# Reading a nanobody interface on Lon protease

A loop tryptophan, with a phenylalanine beside it, marks this site on the ATP-dependent Lon protease of Methylobacterium. The binder is a nanobody of 122 residues. Every structure and binding change here is a computer prediction, with no laboratory measurement behind it.

Target sequence, possibly a single domain: MNQLRLNVDLCDLAPTFRLWRHDIVHEADTAVALAAIAGGCEPSPETLARAPVLQAWRQTTNWFRQTVLAGIVSEHPTLADGLIRTSALRAIAIDLAWARTSTRFYRLGEPDILDAGAR

Starting nanobody: QVQLVESGGGLVQPGGSLRLSCAASGFTFGNTAFGWYRQAPGKQRELVARFVSPDRTNYADSVKGRFTISGDNAKNTVYLQMNSLKPEDTAVYYCNAIDRYYEFPEREGGYWGQGTQVTVSS

The predicted pose of the binder on its target:
């Protein structure tokens, strides 16, 4: 029951598709989130309450030359608290309250003091 | 469900060549950055080369011009061609993989193979 699903009901059928590849699941979820953001919708309070928190964050670059966030995470569903790198940064709130990466939303705390001007 | 298996290590004389292979089952090459790392006795593990695509590779300064990383998507294999080998290239060589959706502790990034020994001795 706890598997992620993408249900498609385009006609008289209601097929249930199981996405069992990690990257496909994240691509589909991110496409939906970015479409909503592009339409002017902020993530709901419920969505953000479930998101991990990233403190003392800064921008950096991954192996794919994409901008990512580095910071001290808490409340992450699979990672222990501590210093992490995220997947690619895809959207960030103007007030810096949250970010969306290729994987999930994060609630943002204060940026790293040494990186305060990197906005 | 994912697996990295290195092969191709061995004993070689200085100036010689070896080709390391990393069989990378369960990875999608367009979404994965592969790397070769090495660890010499008494030293920390260091990055040797990275492969994202044929146009996006990086090398440690100590191996530039001598080593070439490449990928064969059809065989799910990443290669490290090592030419003009020197005794200081002696190390255990590890294959590493991180997909673009991976979030990781800063110090531990990605999936690792078990390593293959390369020994360059005169």
């Amino acid at each position: 029951m706890n598997q992620l699903r993408l249900n498609v009901d385009l006609c008289d059928l209601a097929p249930t598709f199981r996405l069992w590849r990690h990257d496909i699941v994240h691509e589909a979820d991110t496409a939906v989130a970015l479409a909503a953001i592009a339409g002017g919708c902020e993530p709901s309070p419920e969505t953000l309450a479930r998101a991990p928190v990233l403190q003392a964050w800064r921008q950096t670059t991954n192996w794919f030359r994409q901008t990512v966030l580095a910071g001290i995470v808490s409340e992450h569903p699979t990672l222990a608290d501590g210093l992490i790198r995220t997947s690619a940064l895809r959207a960030i709130a103007i007030d810096l309250a949250w970010a969306r990466t290729s994987t999930r939303f994060y609630r943002l705390g204060e940026p790293d003091i040494l990186d305060a001007g990197a906005r | 469900q994912v697996q990295l298996v290195e092969s191709g290590g061995g004993l070689v004389q200085p100036g010689g060549s070896l080709r390391l292979s990393c069989a990378a089952s369960g990875f999608t090459f367009g979404n994965t950055a592969f790397g070769w790392y090495r660890q010499a006795p008494g030293k920390q593990r260091e990055l040797v080369a990275r492969f994202v695509s044929p146009d996006r590779t990086n090398y440690a300064d100590s191996v530039k011009g001598r080593f070439t990383i490449s990928g064969d998507n059809a065989k799910n294999t990443v290669y490290l061609q090592m030419n003009s080998l020197k005794p200081e290239d002696t190390a255990v060589y590890y294959c590493n993989a991180i997909d673009r959706y991976y979030e990781f502790p800063e110090r531990e990034g990605g999936y690792w193979g078990q390593g293959t020994q390369v020994t360059v001795s005169s």

Numbering is sequential along each chain and follows no antibody scheme. Every mutation is in the binder, and each mutant is built from and compared with the best design so far, the incumbent.

## 1. Position 33

Q: With leucine in place of Ala33, is predicted binding stronger or weaker?

A: Weaker, so the incumbent stays. Ala33, in CDR1, rests against the target's Trp63 and Phe64, whereas the leucine mutant cannot be placed reliably on the target. The space beside these rings probably suits only a small side chain.

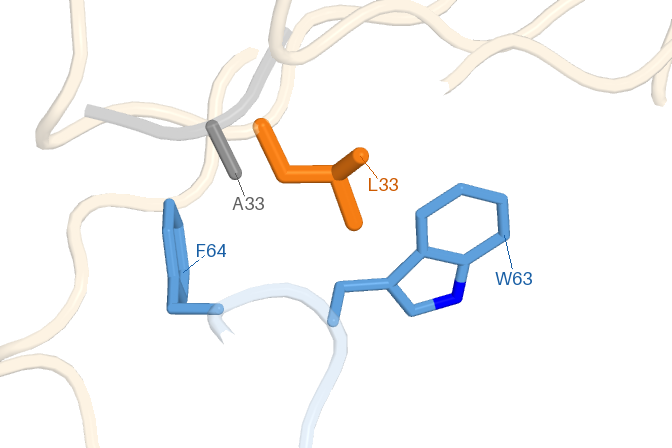
Leucine in place of Ala33 near the target's Trp63 and Phe64, with the old side chain gray, the new one orange and target residues blue. Throughout, dashed lines are the polar contacts of just the one model drawn; the text goes by what most predictions agree on, which may be fewer bonds.

## 2. Position 34

Q: Does histidine in place of Phe34 compromise predicted recognition of the target?

A: Yes, and the mutant is dropped. Neither side chain keeps steady contact with the target. Elsewhere, binder Thr28 trades its hydrogen bond to target Arg21 for contact with target Trp20, and binder Ile98 leaves target Trp63. This CDR1 position usually faces a nanobody's core, so a polar ring may unsettle the loops.

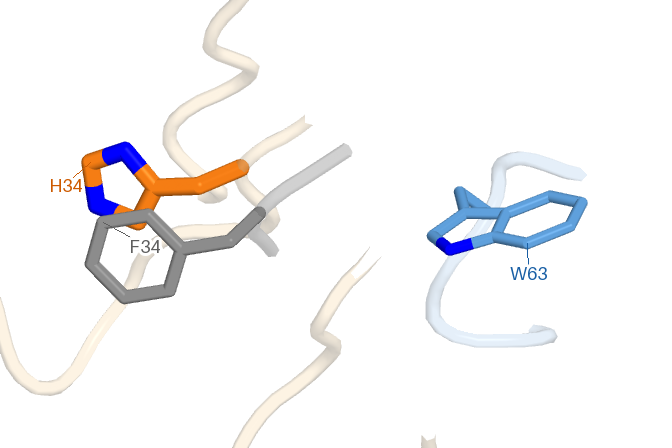
Histidine in place of Phe34, shown with the target's Trp63.

## 3. Position 32

Q: Is serine in place of Thr32 a good or bad idea for binding?

A: A good idea: predicted affinity rises, and this mutant becomes the incumbent. Either CDR1 residue only grazes the target's Phe64, although binder Ile98 now reaches that ring too. The benefit may be indirect.

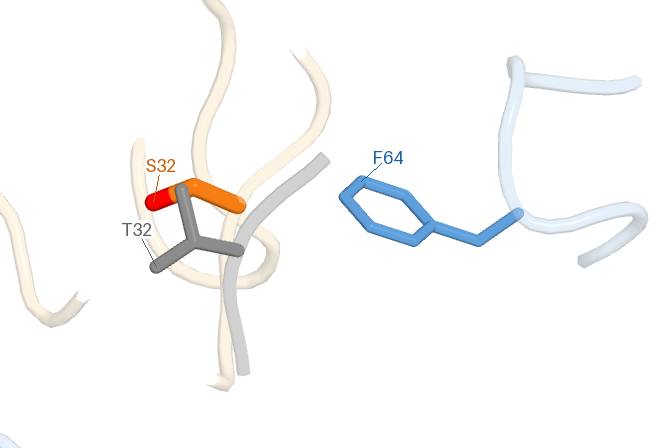
Serine in place of Thr32 beside the target's Phe64.

## 4. Positions 31, 33 and 104

Q: Will arginine in place of Asn31, with asparagines in place of Ala33 and Phe104, let the binder engage more strongly?

A: No, predicted engagement is far weaker, and the incumbent stays. Asn31 hydrogen-bonds to target Asp23, Ala33 meets the target's Trp63 and Phe64, and Phe104 in CDR3 lies against target Arg85 while pairing with its backbone. The mutant has no dependable binding arrangement, and blame cannot be assigned to one mutation.

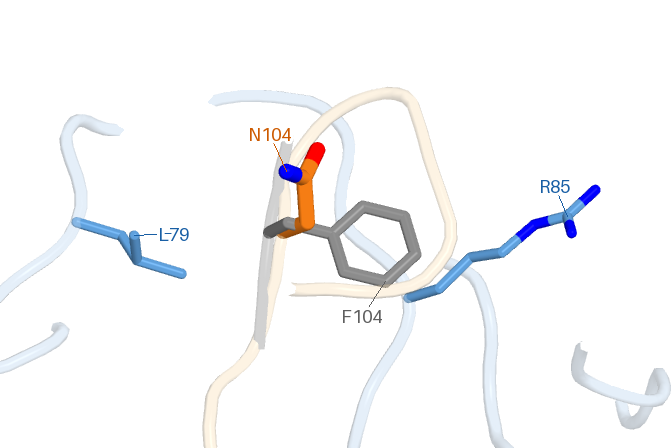
Asparagine in place of Phe104 near the target's Leu79 and Arg85.

## 5. Positions 98, 103 and 104

Q: True or false: glutamate in place of Ile98, aspartate in place of Glu103 and tyrosine in place of Phe104 together strengthen binding.

A: True, predicted binding improves, and all three CDR3 mutations are carried forward. Position 98 exchanges the target's Trp63 and Phe64 for a salt bridge with target Arg85. Asp103 keeps glutamate's links to the target's Arg104 and Tyr106 and adds hydrogen bonds to its His76 and Ser87 backbone. Tyr104 retains backbone pairing with target Arg85 but no longer leans on it. The acids suit this arginine-bearing surface, though each mutation's share is unresolved.

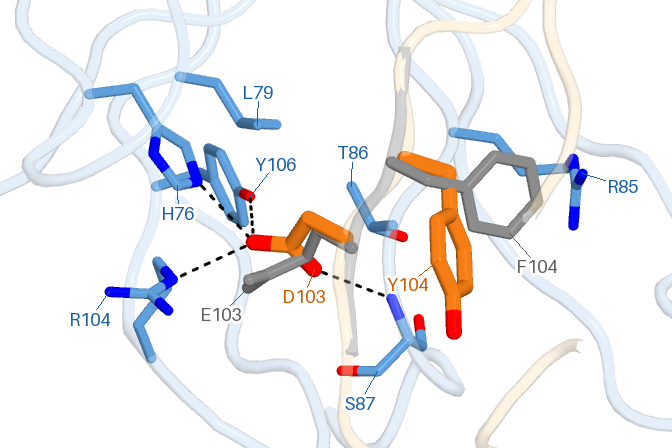
Aspartate in place of Glu103 and tyrosine in place of Phe104, with target residues including His76, Arg85, Ser87, Arg104 and Tyr106.

## 6. Position 98

Q: Which word fits predicted binding with leucine in place of Glu98: stronger or weaker?

A: Weaker, so Glu98 stays. Leucine gives up the salt bridge to target Arg85 and settles against target Trp63, while binder Asp103 loses its packing against target His76. Hydrophobic contact here seems a poor exchange for the charge pair.

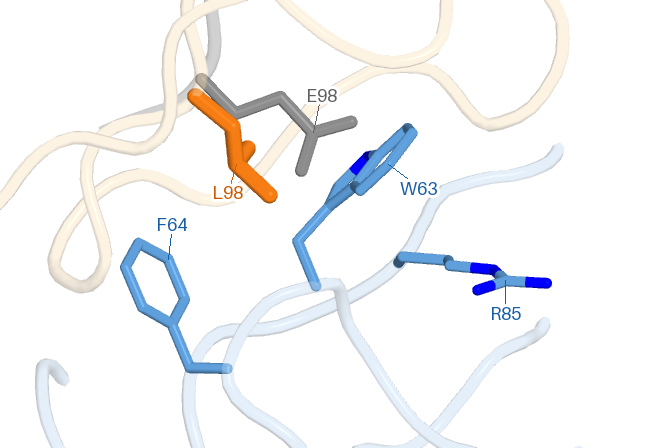
Leucine in place of Glu98 among the target's Trp63, Phe64 and Arg85.

## 7. Position 98

Q: Is recognition expected to suffer with glutamine in place of Glu98?

A: Yes, it is predicted to suffer, and the incumbent holds. Glutamine touches target Trp63 and hydrogen-bonds to its backbone, but the Arg85 salt bridge disappears. Since glutamine has nearly glutamate's shape, the negative charge is probably what counts.

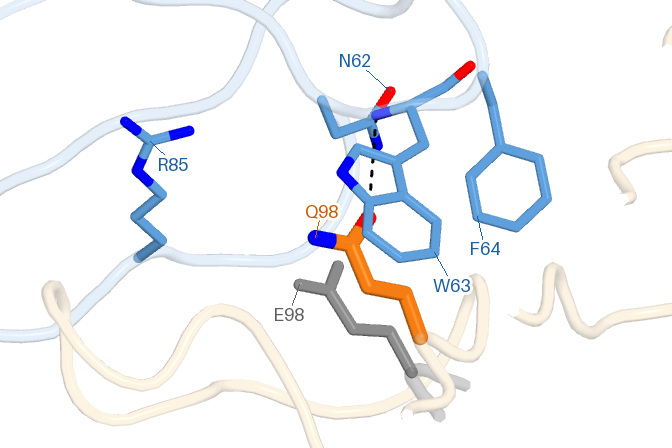
Glutamine in place of Glu98 near the target's Asn62, Trp63, Phe64 and Arg85.

## 8. Position 50

Q: Isoleucine in place of Arg50: good idea or bad idea for binding?

A: Good idea; computed affinity rises, and Ile50 joins the incumbent. Both CDR2 side chains lie against target Trp63, so the contacts alone do not explain the gain. A compact hydrophobic group may cover the ring without the cost of partly burying a charge.

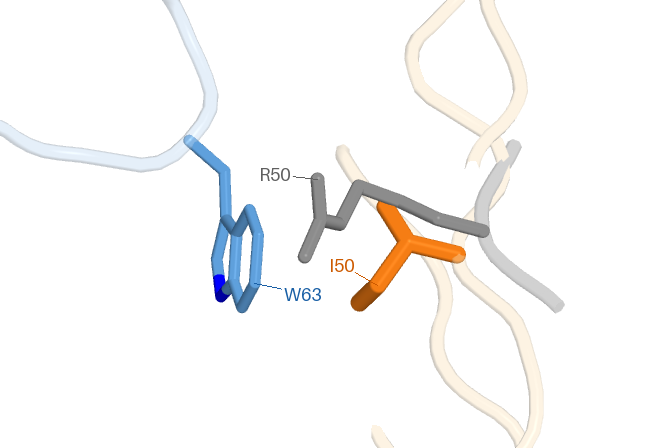
Isoleucine in place of Arg50 against the target's Trp63.

## 9. Position 104

Q: Will glutamate in place of Tyr104 let the binder grip the target more strongly?

A: No, the predicted grip is much weaker, and Tyr104 stays. Tyrosine pairs its backbone with target Arg85, whereas the glutamate mutant yields no trustworthy complex. A nearby arginine does not guarantee that an acid fits. An aromatic residue may help hold this stretch of CDR3 in shape.

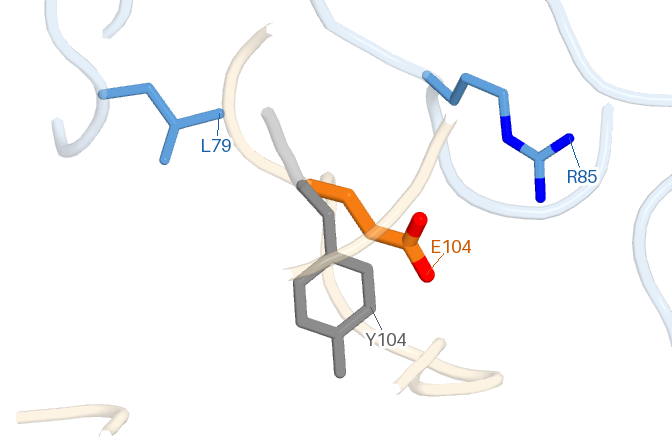
Glutamate in place of Tyr104 near the target's Leu79 and Arg85.

## 10. Positions 50, 104 and 106

Q: True or false: methionine in place of Ile50, phenylalanine in place of Tyr104 and leucine in place of Glu106 strengthen binding.

A: False; predicted binding falls sharply, and none is kept. Met50 still meets target Trp63, and positions 104 and 106 still pair with the target's backbone. However, Leu106 cannot make glutamate's salt bridge to target Arg58, and the binder's Leu47 and Val52 slip off Trp63. Either loss could contribute.

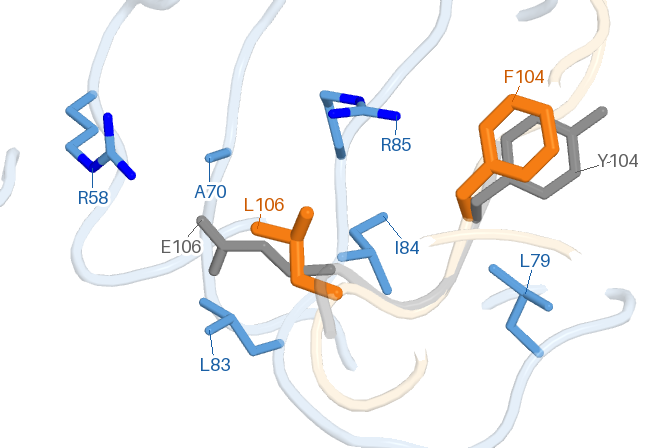
Leucine in place of Glu106 and phenylalanine in place of Tyr104, with target residues including Arg58, Leu83, Ile84 and Arg85.

## 11. Position 101

Q: Stronger or weaker: how is the mutant with leucine in place of Tyr101 predicted to bind?

A: Far weaker, leaving the incumbent unchanged. This CDR3 tyrosine nestles against the target's Asp23, Glu27 and Ser102 and hydrogen-bonds to Glu27. With leucine, no convincing placement emerges. The polar patch probably needs the ring, its hydroxyl or both.

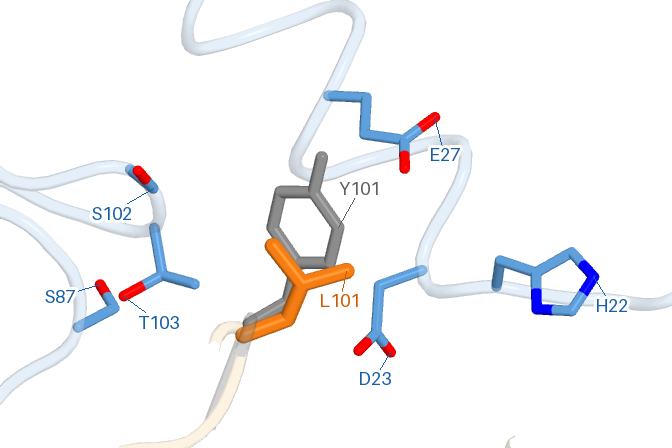
Leucine in place of Tyr101, with target residues including Asp23, Glu27 and Ser102.

## 12. Positions 32 and 105

Q: Do threonine in place of Ser32 and phenylalanine in place of Pro105 compromise recognition?

A: No, predicted recognition improves, and both enter the incumbent. The restored Thr32 still just brushes target Phe64. In CDR3, proline touches only target Leu79, while phenylalanine also covers Ala80 and Ile84. Elsewhere, binder Asn58 reaches target Trp63 and binder Asp99 hydrogen-bonds to target His22. Broader hydrophobic coverage is a plausible cause, although Phe105 is not tested alone.

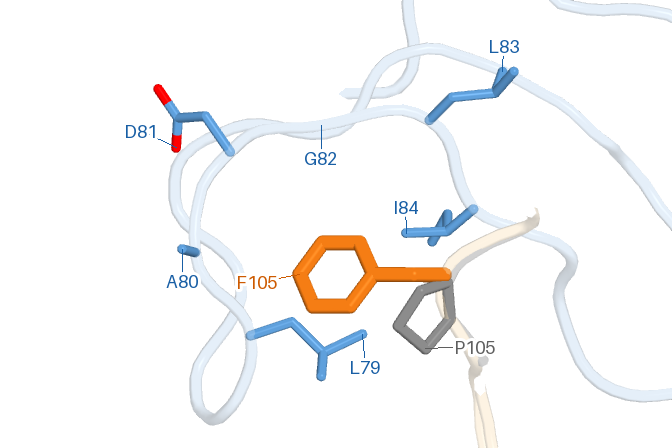
Phenylalanine in place of Pro105, with target residues including Leu79, Ala80 and Ile84.

## 13. Positions 52, 98 and 99

Q: Are phenylalanine in place of Val52, tryptophan in place of Glu98 and leucine in place of Asp99 a good or bad idea?

A: A bad idea: expected affinity drops steeply, and the mutant is discarded. In the incumbent, Val52 of CDR2 touches the target's Trp63 and Phe64, Glu98 pairs with target Arg85, and Asp99 hydrogen-bonds to target His22. The mutant's position on the target is uncertain. Crowding and the loss of acidic partners are both possible causes.

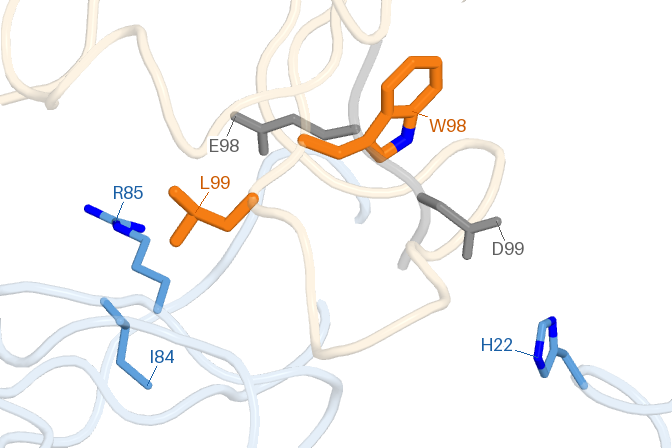
Tryptophan in place of Glu98 and leucine in place of Asp99 near the target's His22, Ile84 and Arg85.

## 14. Positions 50, 104 and 106

Q: Will arginine in place of Ile50, phenylalanine in place of Tyr104 and isoleucine in place of Glu106 strengthen engagement?

A: No, modelled engagement weakens, so the incumbent stays. Arg50 still touches target Trp63, and Phe104 adds packing against target Arg85. Ile106 keeps backbone pairing with target Leu83 but forfeits glutamate's salt bridge, here with Arg85. That loss may matter, but so may the return of Arg50, already disfavored in mutant 8.

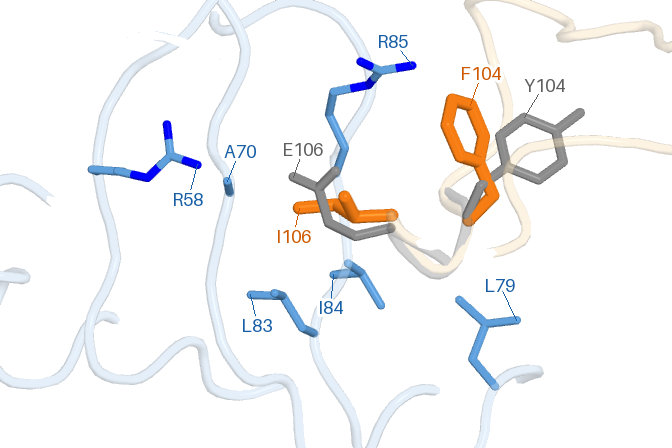
Isoleucine in place of Glu106 and phenylalanine in place of Tyr104, with target residues including Leu83, Ile84 and Arg85.

## 15. Positions 30, 50 and 103

Q: True or false: serine in place of Gly30, arginine in place of Ile50 and glutamate in place of Asp103 strengthen binding.

A: False; predicted binding is much weaker, and the mutant is set aside. Position 30 in CDR1 skims target Phe64 either way. Arg50 stays against target Trp63, while binder Asn58 loses touch with it. Glu103 keeps its bonds to the target's His76, Arg104 and Tyr106 but loses the one to the Ser87 backbone. These modest shifts do not readily explain so large a fall.

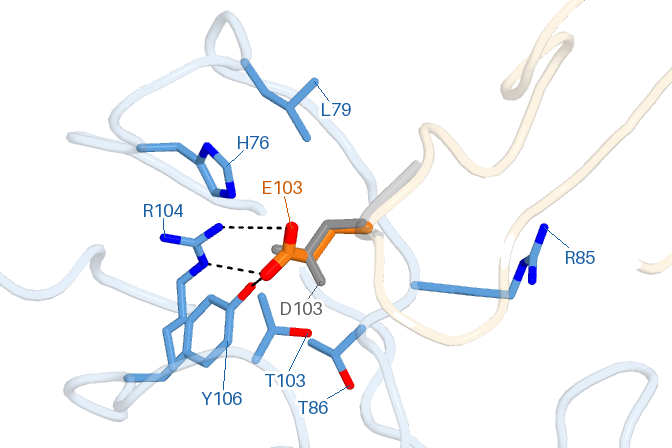
Glutamate in place of Asp103, with target residues including His76, Thr86, Arg104 and Tyr106.

## What the target wants

The best design is mutant 12, which has a confidently modelled interface and is predicted to bind far better than the start. It carries Ile50, Glu98, Asp103, Tyr104 and Phe105, with position 32 back to threonine.

Final sequence: QVQLVESGGGLVQPGGSLRLSCAASGFTFGNTAFGWYRQAPGKQRELVAIFVSPDRTNYADSVKGRFTISGDNAKNTVYLQMNSLKPEDTAVYYCNAEDRYYDYFEREGGYWGQGTQVTVSS

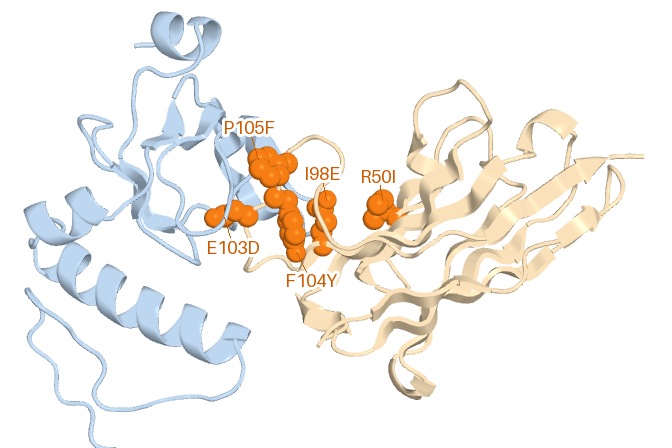
The final complex, with the target pale blue, the binder pale orange and side chains that differ from the start as orange spheres.

The predictions favor small or medium hydrophobic binder residues around the target's Trp63 and Phe64: Ala33, Ile50 and Val52. In CDR3, they favor Tyr101 against target Glu27 and an acid at 98 facing target Arg85. With less certainty, because these changed only in combinations, they favor Asp103 near target Arg104, Glu106 near the target's arginines, and Phe105 over its Leu79, Ala80 and Ile84. Binder positions 104 and 106 pair with the target's backbone, and 104 appears to need an aromatic side chain.

The predictions argue against added bulk at binder position 33, histidine at 34, arginine at 50, a neutral residue at 98, leucine at 101 and an acid at 104.